# Shaping a minibinder against a DUF961 family protein

The surface that the binder covered on its target, a DUF961 family protein from Bacillota, consisted mostly of β-strands, with loops at its margins. It offered exposed backbone groups, nonpolar side chains and charges of both signs. The binder was a helical miniprotein of 94 residues.

Target sequence: MAKVMKIIPDINKTFGDLMYLGKEDRFLYVDGKKGETPTGAIYKLASSIQGGEVSVYIEGTPKEFGFMSKVSVKDVEITHRAQVSGNFANVITAINAVDIVSVDKNSSNQGNQAPGAK

Starting binder sequence: GPTRKDLEKLLKKIRNMVRDYADQLSKDEVKEYNIYIDKLTKYLKKGNDDKFEELLEDFEEVAEFDKSEDRDFAEMLIRYIKKAQKVIKEIRSQ

Backbone model:
């Protein structure tokens, strides 16, 4: 019997800084055939506080970022379940969010560069 | 009315779906799903309907968790599990 627990964490205290490492697209299959357009992705992120890679699942058209660029995730839910097969119970953890965005230290530079860019 | 062959067909559809998604699922996920399917098939063959229904509930909870990793797969899996739950409840009410 599997039991599922859901946690809404303080994102900054849990993960700290997040750096983009890559993603794995997720597809819908119809009649055994992989769809042409991904419907979501699992983002591989380096977490400063966790000291390693975390995987965050986000629905929607996947976004691409630069390798090791700083990102933030929105509305994180951490889900745990017990895996009770075998000789011991494992806790399996999934992390999902509703969005991922670049963290831009100088957001005024996202527009045109007329004022002082160069 | 619904039959135990309908349940066999639903379990086969779930196994085929897991096979079709195998390149997107981890090896551990595929193994876990097949364990559930194998046990469900065993309880169906033995006529142990109490354990069959109990295991379907556990499987549904696993599938609900999987929405956090692959929503499209998980929702399709849940749809088939719920169909099986309906069929076994109807068989038992006859």
């Amino acid at each position: 019997m599997a039991k599922v627990m859901k946690i809404i964490p303080d994102i900054n205290k849990t993960f700290g800084d997040l750096m983009y490492l890559g993603k794995e697209d997720r597809f819908l299959y119809v009649d055994g055939k992989k769809g042409e357009t991904p419907t979501g992705a699992i983002y591989k992120l380096a977490s400063s506080i966790q000291g390693g890679e975390v995987s965050v699942y986000i629905e929607g058209t996947p976004k691409e970022f630069g390798f090791m660029s700083k990102v933030s995730v929105k509305d994180v839910e951490i889900t745990h379940r017990a895996q009770v097969s075998g000789n011991f119970a494992n806790v399996i953890t999934a992390i999902n969010a509703v969005d991922i965005v670049s963290v831009d230290k100088n957001s005024s530079n996202q527009g045109n560069q007329a004022p002082g860019a160069k | 009315g619904p039959t135990r062959k309908d349940l066999e067909k639903l379990l086969k559809k779930i196994r085929n779906m897991v096979r079709d998604y195998a390149d997107q699922l981890s090896k551990d996920e595929v193994k876990e799903y097949n364990i559930y399917i194998d046990k469900l098939t065993k309880y169906l063959k033995k006529g142990n309907d109490d354990k069959f229904e109990e295991l379907l509930e556990d499987f549904e909870e696993v599938a609900e968790f999987d929405k956090s990793e692959d929503r499209d797969f998980a929702e399709m899996l849940i749809r088939y599990i719920k169909k099986a739950q309906k069929v076994i409840k109807e068989i038992r009410s006859q």

At the start, binder helix 1 lay along the target stretch from R26 to G32, and helix 2 reached target R81 and Q83. Helix 3 covered the area around target T79, I92 and A94, while helix 4 met target L28, T39, Y57 and E59.

All structures and binding outcomes here were computed, not measured. Each step changed the current lead, meaning the best design up to that point.

## 1. D23Q and E32A

Under D23Q and E32A, the predicted interface became far weaker. Binder D23, on helix 1, had only grazed target Y29 and K34, whereas binder E32, on helix 2, had formed a salt bridge with target R81 and rested against Q83. Alanine cannot make that bridge, a plausible cost, but the variant had no reliable pose and neither change was tested alone. Both were dropped.

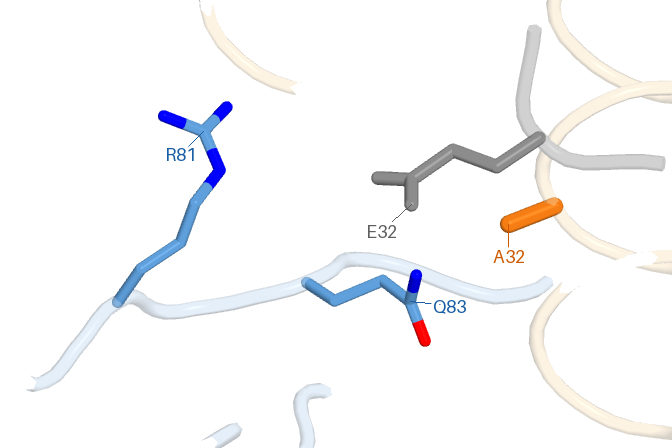
Binder E32A beside target R81 and Q83, with the old side chain gray, the new one orange and target residues blue. Dashes in these pictures mark polar contacts in a single prediction; only those that persist from model to model count as bonds in the text.

## 2. Q24W and S68H

Predicted affinity after Q24W and S68H fell sharply. Binder Q24 had leaned on target R26 and hydrogen-bonded to the F27 backbone, while binder S68, on helix 3, had bonded to target T79. Bulky rings may have fitted these polar sites poorly, although the variant could not be placed with confidence. The starting design stayed.

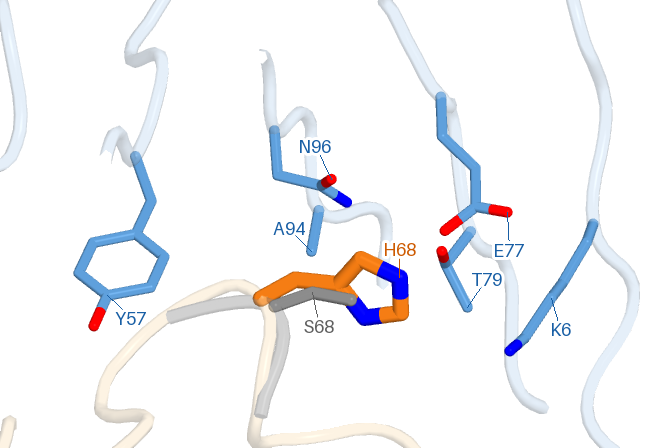
Binder S68H, laid onto the earlier design's pose, near target Y57, T79, A94 and N96.

## 3. Y21F and S68G

With Y21F and S68G, the binder was expected to bind far more weakly than the current lead. Binder Y21 had lain against target Y29 and hydrogen-bonded to its backbone. Phenylalanine lacks the hydroxyl for such a bond, and glycine both removes the serine hydroxyl and tends to loosen helices. Either loss could have mattered. No dependable complex emerged, and the pair was discarded.

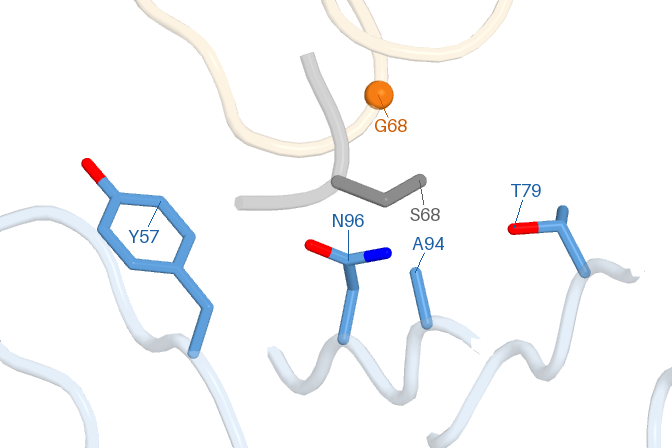
Binder S68G near target Y57, T79, A94 and N96.

## 4. D23E

D23E alone made the modelled interface far weaker and was not kept. It preserved the negative charge near target Y29 and K34 while adding one methylene group. The aspartate had hardly engaged them, and the variant's placement was uncertain, so the contacts did not explain the drop.

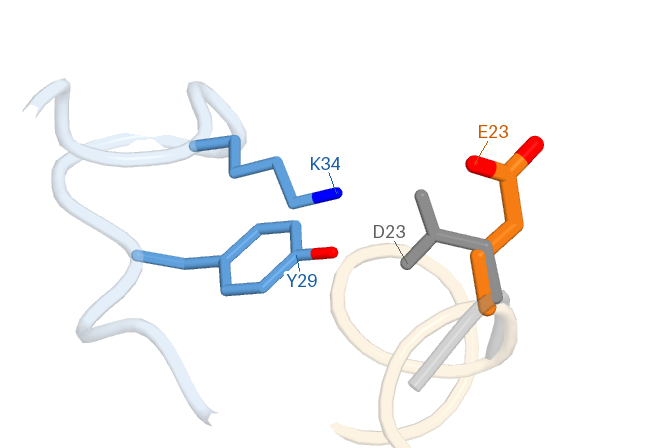
Binder D23E, laid onto the earlier design's pose, beside target Y29 and K34.

## 5. V62I

Computed affinity after V62I was greatly reduced. Binder V62, on helix 3, had sat against target R81. The larger isoleucine may have crowded that spot, but there was no trustworthy pose to confirm this. Valine stayed.

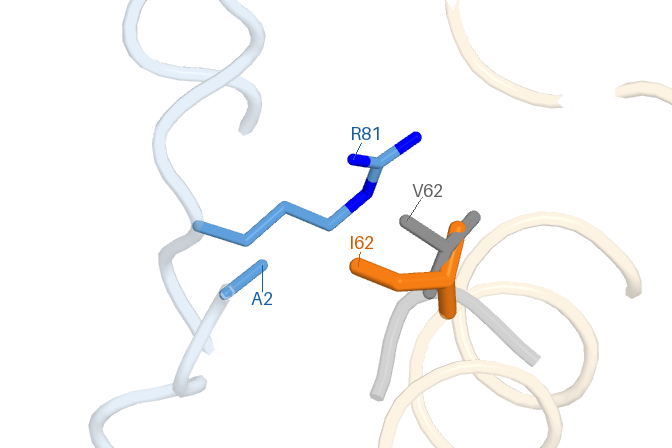
Binder V62I near target A2 and R81.

## 6. M76Q

The M76Q binder was predicted to bind far more strongly than the current lead. On helix 4, methionine had merely brushed target L28 and Y29, whereas glutamine hydrogen-bonded to the Y29 backbone. An amide can pair with exposed backbone groups much better than a thioether can, which probably explained the gain. This design became the current lead.

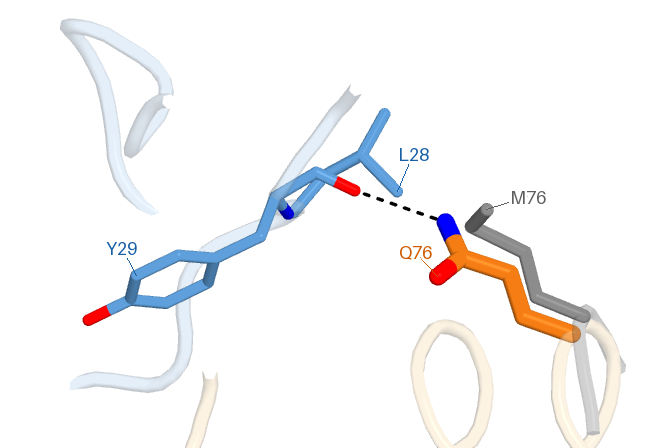
Binder M76Q beside target L28 and Y29.

## 7. S68G and Q76E

Under S68G and Q76E, the computed interface weakened greatly. Binder S68 touched the target only lightly in the current lead, around T79 and N96, while binder Q76 held the target Y29 backbone. Glutamate lacks glutamine's hydrogen-bond donor, and glycine may have destabilized helix 3. The two effects could not be separated, the pose was unresolved, and neither change was kept.

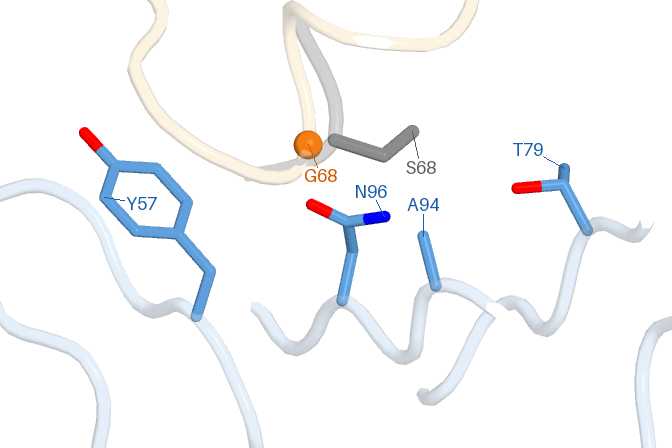
Binder S68G with target Y57, T79, A94 and N96.

## 8. K31H and E69I

Predicted affinity after K31H and E69I was about unchanged. Binder position 31, on helix 2, skimmed target S85 with either side chain. On helix 3, binder E69 had rested on target A94, while isoleucine made only glancing contacts with A94 and neighbors including I42, Y57 and I92. Added hydrophobicity without a close fit apparently offered little, and the current lead stood.

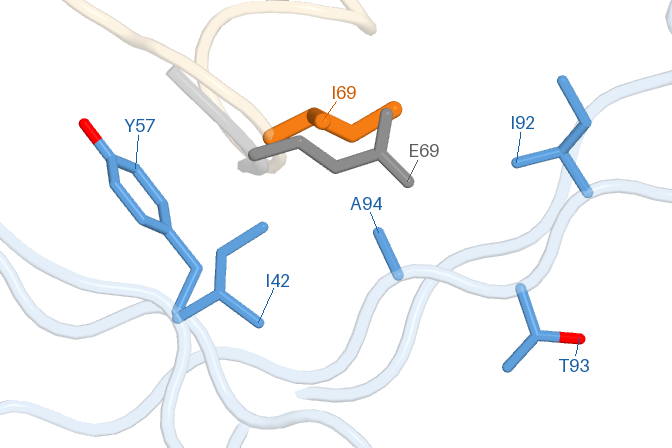
Binder E69I among target I42, Y57, I92, T93 and A94.

## 9. E32Q and E61I

With E32Q and E61I, the binder was expected to bind about as strongly as the current lead. Binder Q32 gave up the salt bridge to target R81 and the hydrogen bond to Q83. Binder I61 settled against target M1, where glutamate had only grazed A2, and binder F65 gained contact with target T93. New packing may have offset the polar losses. The pair was not adopted.

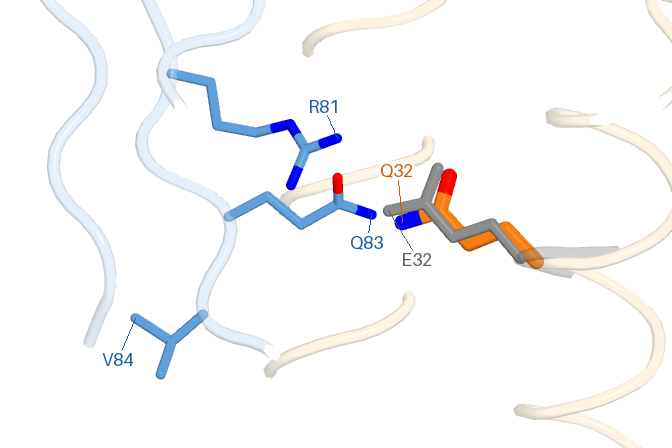
Binder E32Q beside target R81, Q83 and V84.

## 10. D23E and E29D

Under D23E and E29D, the predicted interface became stronger, and both were carried forward. Binder E23 hydrogen-bonded to target Y29, which aspartate had scarcely reached, and formed a salt bridge with K34. On helix 2, binder E29 had lacked a stable partner, but D29 bridged to target R81 and bonded to Q83.

Both acids thus found complementary charges. Yet D23E alone had fared very badly in step 4, so its effect may have depended on E29D or on the Q76 acquired since.

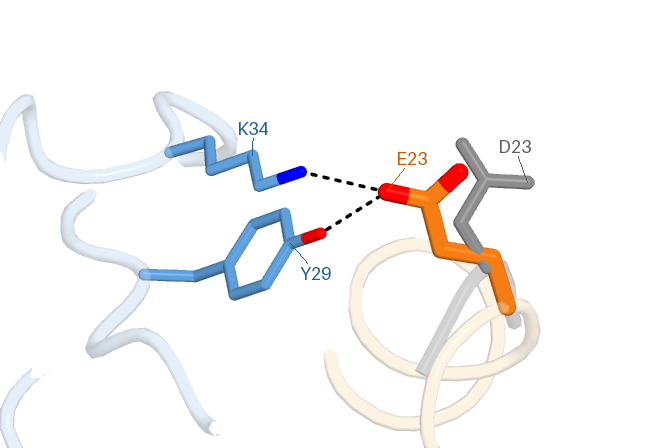
Binder D23E beside target Y29 and K34.

## 11. Y21W and E69Y

Modelled affinity after Y21W and E69Y dropped steeply. Binder W21 lay against target L28 and Y29 but lost tyrosine's bond to the Y29 backbone, and binder Q76 lost its bond there too. Binder position 69 traded contact with target A94 for Y57. Extra packing by binder Q24 and a bridge from binder D66 to target R81 apparently could not compensate. Both changes were rejected.

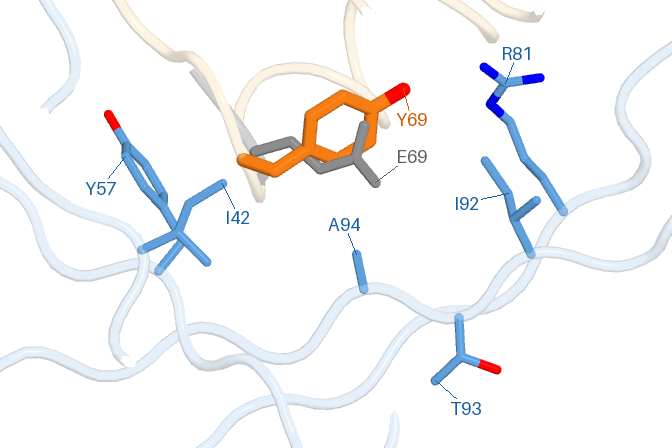
Binder E69Y near target I42, Y57, R81, I92 and A94.

## 12. D20L and R71M

With D20L and R71M, the binder was predicted to bind far more weakly than the current lead. Binder position 20 still touched target G32. On helix 4, binder M71 kept arginine's backbone bond to target Y57 and its packing against Y57 and E59, but lost the salt bridge to E59. That missing charge was a likely cost, though leucine on helix 1 may also have hurt. The pair was dropped, despite binder D66 again bridging to target R81.

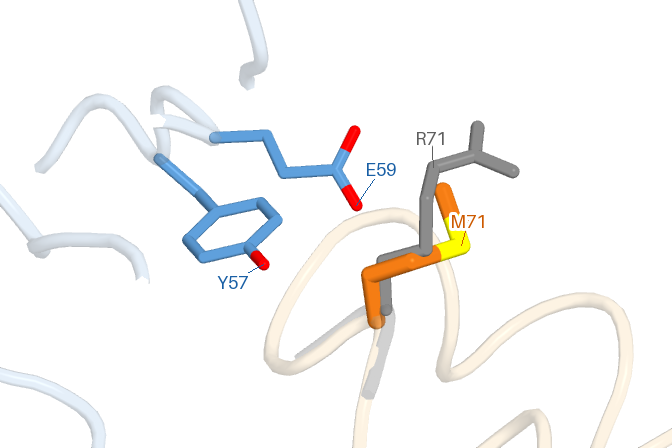
Binder R71M beside target Y57 and E59.

## 13. D20Q and Q76L

D20Q and Q76L left the modelled interface far weaker and were set aside. Binder Q20 stayed against target G32, but binder L76 lost the bond to the target Y29 backbone and found no lasting contact. Binder E69 also left target A94, while the binder's D66 bridge reappeared. The result was consistent with a need for an amide at position 76.

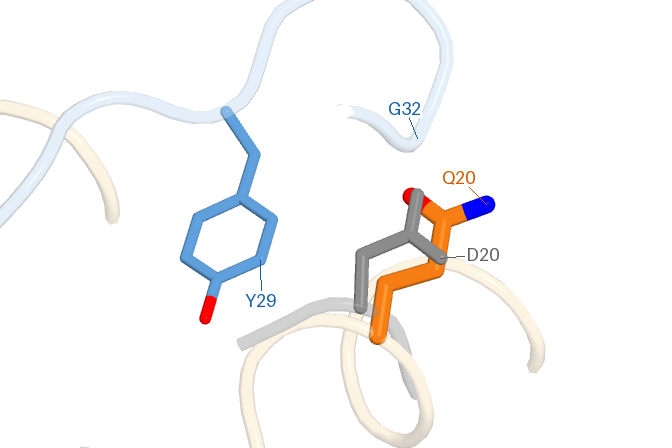
Binder D20Q near target Y29 and G32.

## 14. E23D and Q76L

Expected affinity after E23D and Q76L was much reduced. The shorter binder D23 still bonded to target Y29 but no longer bridged to K34, and binder L76 only brushed target L28. Binder E69 and R71 lost packing against target A94 and Y57, respectively, although binder Q24 and D66 gained contacts. Shared with step 13, Q76L was the natural suspect, but it was not isolated. The current lead remained.

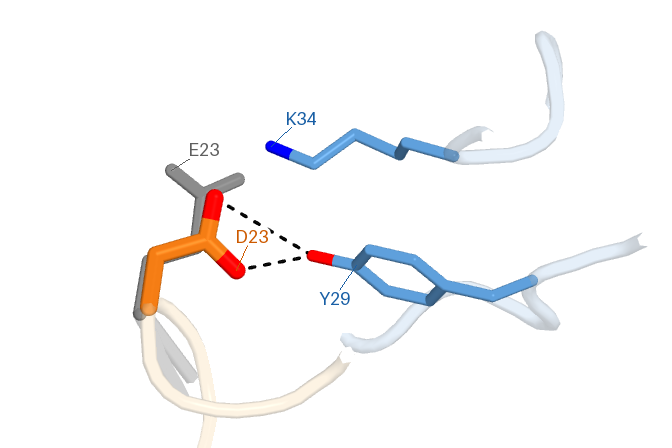
Binder E23D beside target Y29 and K34.

## 15. Y33F and Y80I

With Y33F and Y80I, the binder was predicted to bind more strongly than the current lead, and it took that place. Neither position, on helices 2 and 4 respectively, touched the target consistently before or after, so contacts did not explain the gain. The less polar side chains might have improved the binder's own packing.

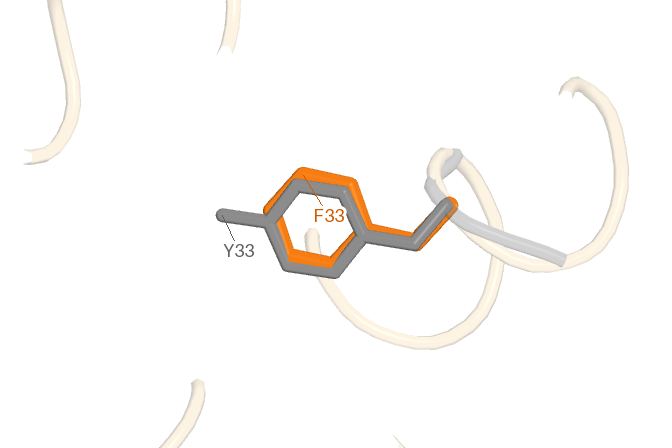
Binder Y33F, with no target residue close enough to be drawn.

## 16. F65L

Under F65L, the computed interface became weaker. From helix 3, binder F65 had nestled among target T79, H80, R81, I92 and A94, whereas leucine reached only V4 and R81. Binder V62 also lost contact with target R81, and binder D70 lost a salt bridge to target R26. The broad ring probably filled this patch better, and it was retained.

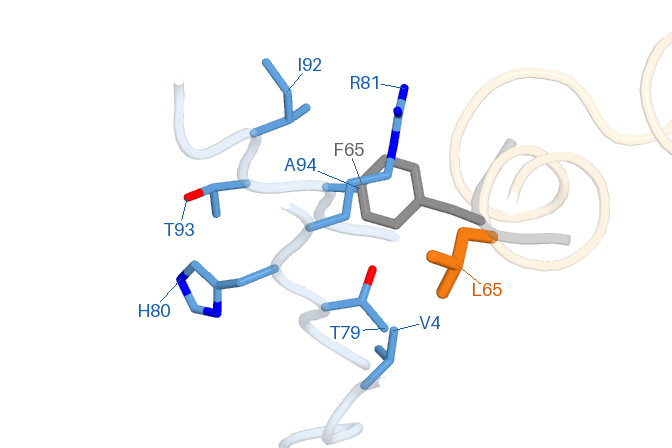
Binder F65L among target V4, T79, H80, R81, I92 and A94.

## 17. E64F and D72E

Predicted affinity after E64F and D72E was reduced. Binder position 64 had no persistent target partner in either form. On helix 4, binder E72 lay against target L28 and T39 but lost aspartate's hydrogen bond to T39, and the bridge from binder D70 to target R26 disappeared. The longer acid may have overshot its partner, though E64F could have contributed. Neither was kept.

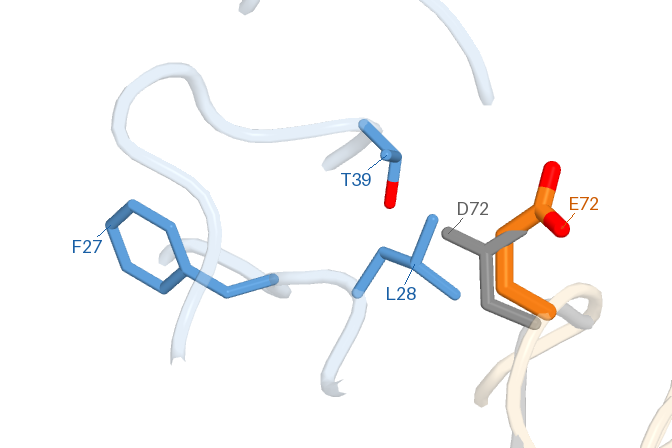
Binder D72E near target F27, L28 and T39.

## What this target wants from a binder

The best design came from step 15 and carried D23E, E29D, Y33F, M76Q and Y80I. Its interface was confidently modelled, and its predicted binding was far stronger than that of the starting design.

Final binder sequence: GPTRKDLEKLLKKIRNMVRDYAEQLSKDDVKEFNIYIDKLTKYLKKGNDDKFEELLEDFEEVAEFDKSEDRDFAEQLIRIIKKAQKVIKEIRSQ

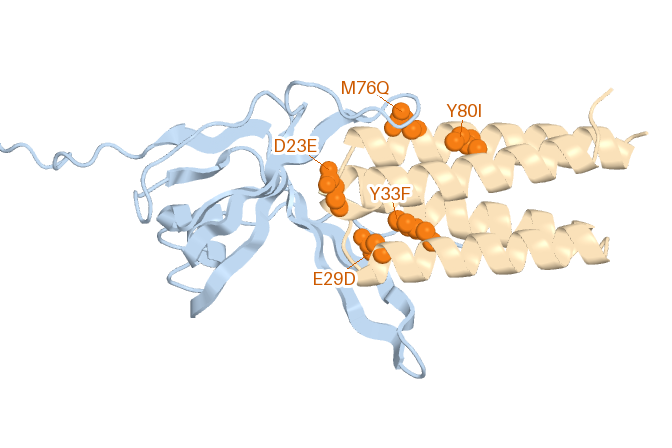
The whole final complex, with the target pale blue, the binder pale orange and side chains that differ from the start as orange spheres.

The predictions most clearly favored glutamine at binder position 76, bonding to the target Y29 backbone, and phenylalanine at 65, covering the patch around target I92 and A94. Single changes supported both, as well as valine over isoleucine at 62.

Paired changes gave less direct support for binder Y21 and Q24, whose polar groups engaged the target Y29 and F27 backbone. They also favored complementary charges, with binder E23 facing target K34, binder D29 facing target R81, and binder R71 facing target E59. A short acid at binder position 72 suited target T39. Binder E32 also bridged to target R81, though glutamine was tolerated there alongside E61I. Without steady target contact, binder F33 and I80 were favored together.

The predictions argued against designs that traded backbone hydrogen bonds for hydrophobic bulk, removed the charge at binder position 71, or put glycine or histidine at 68.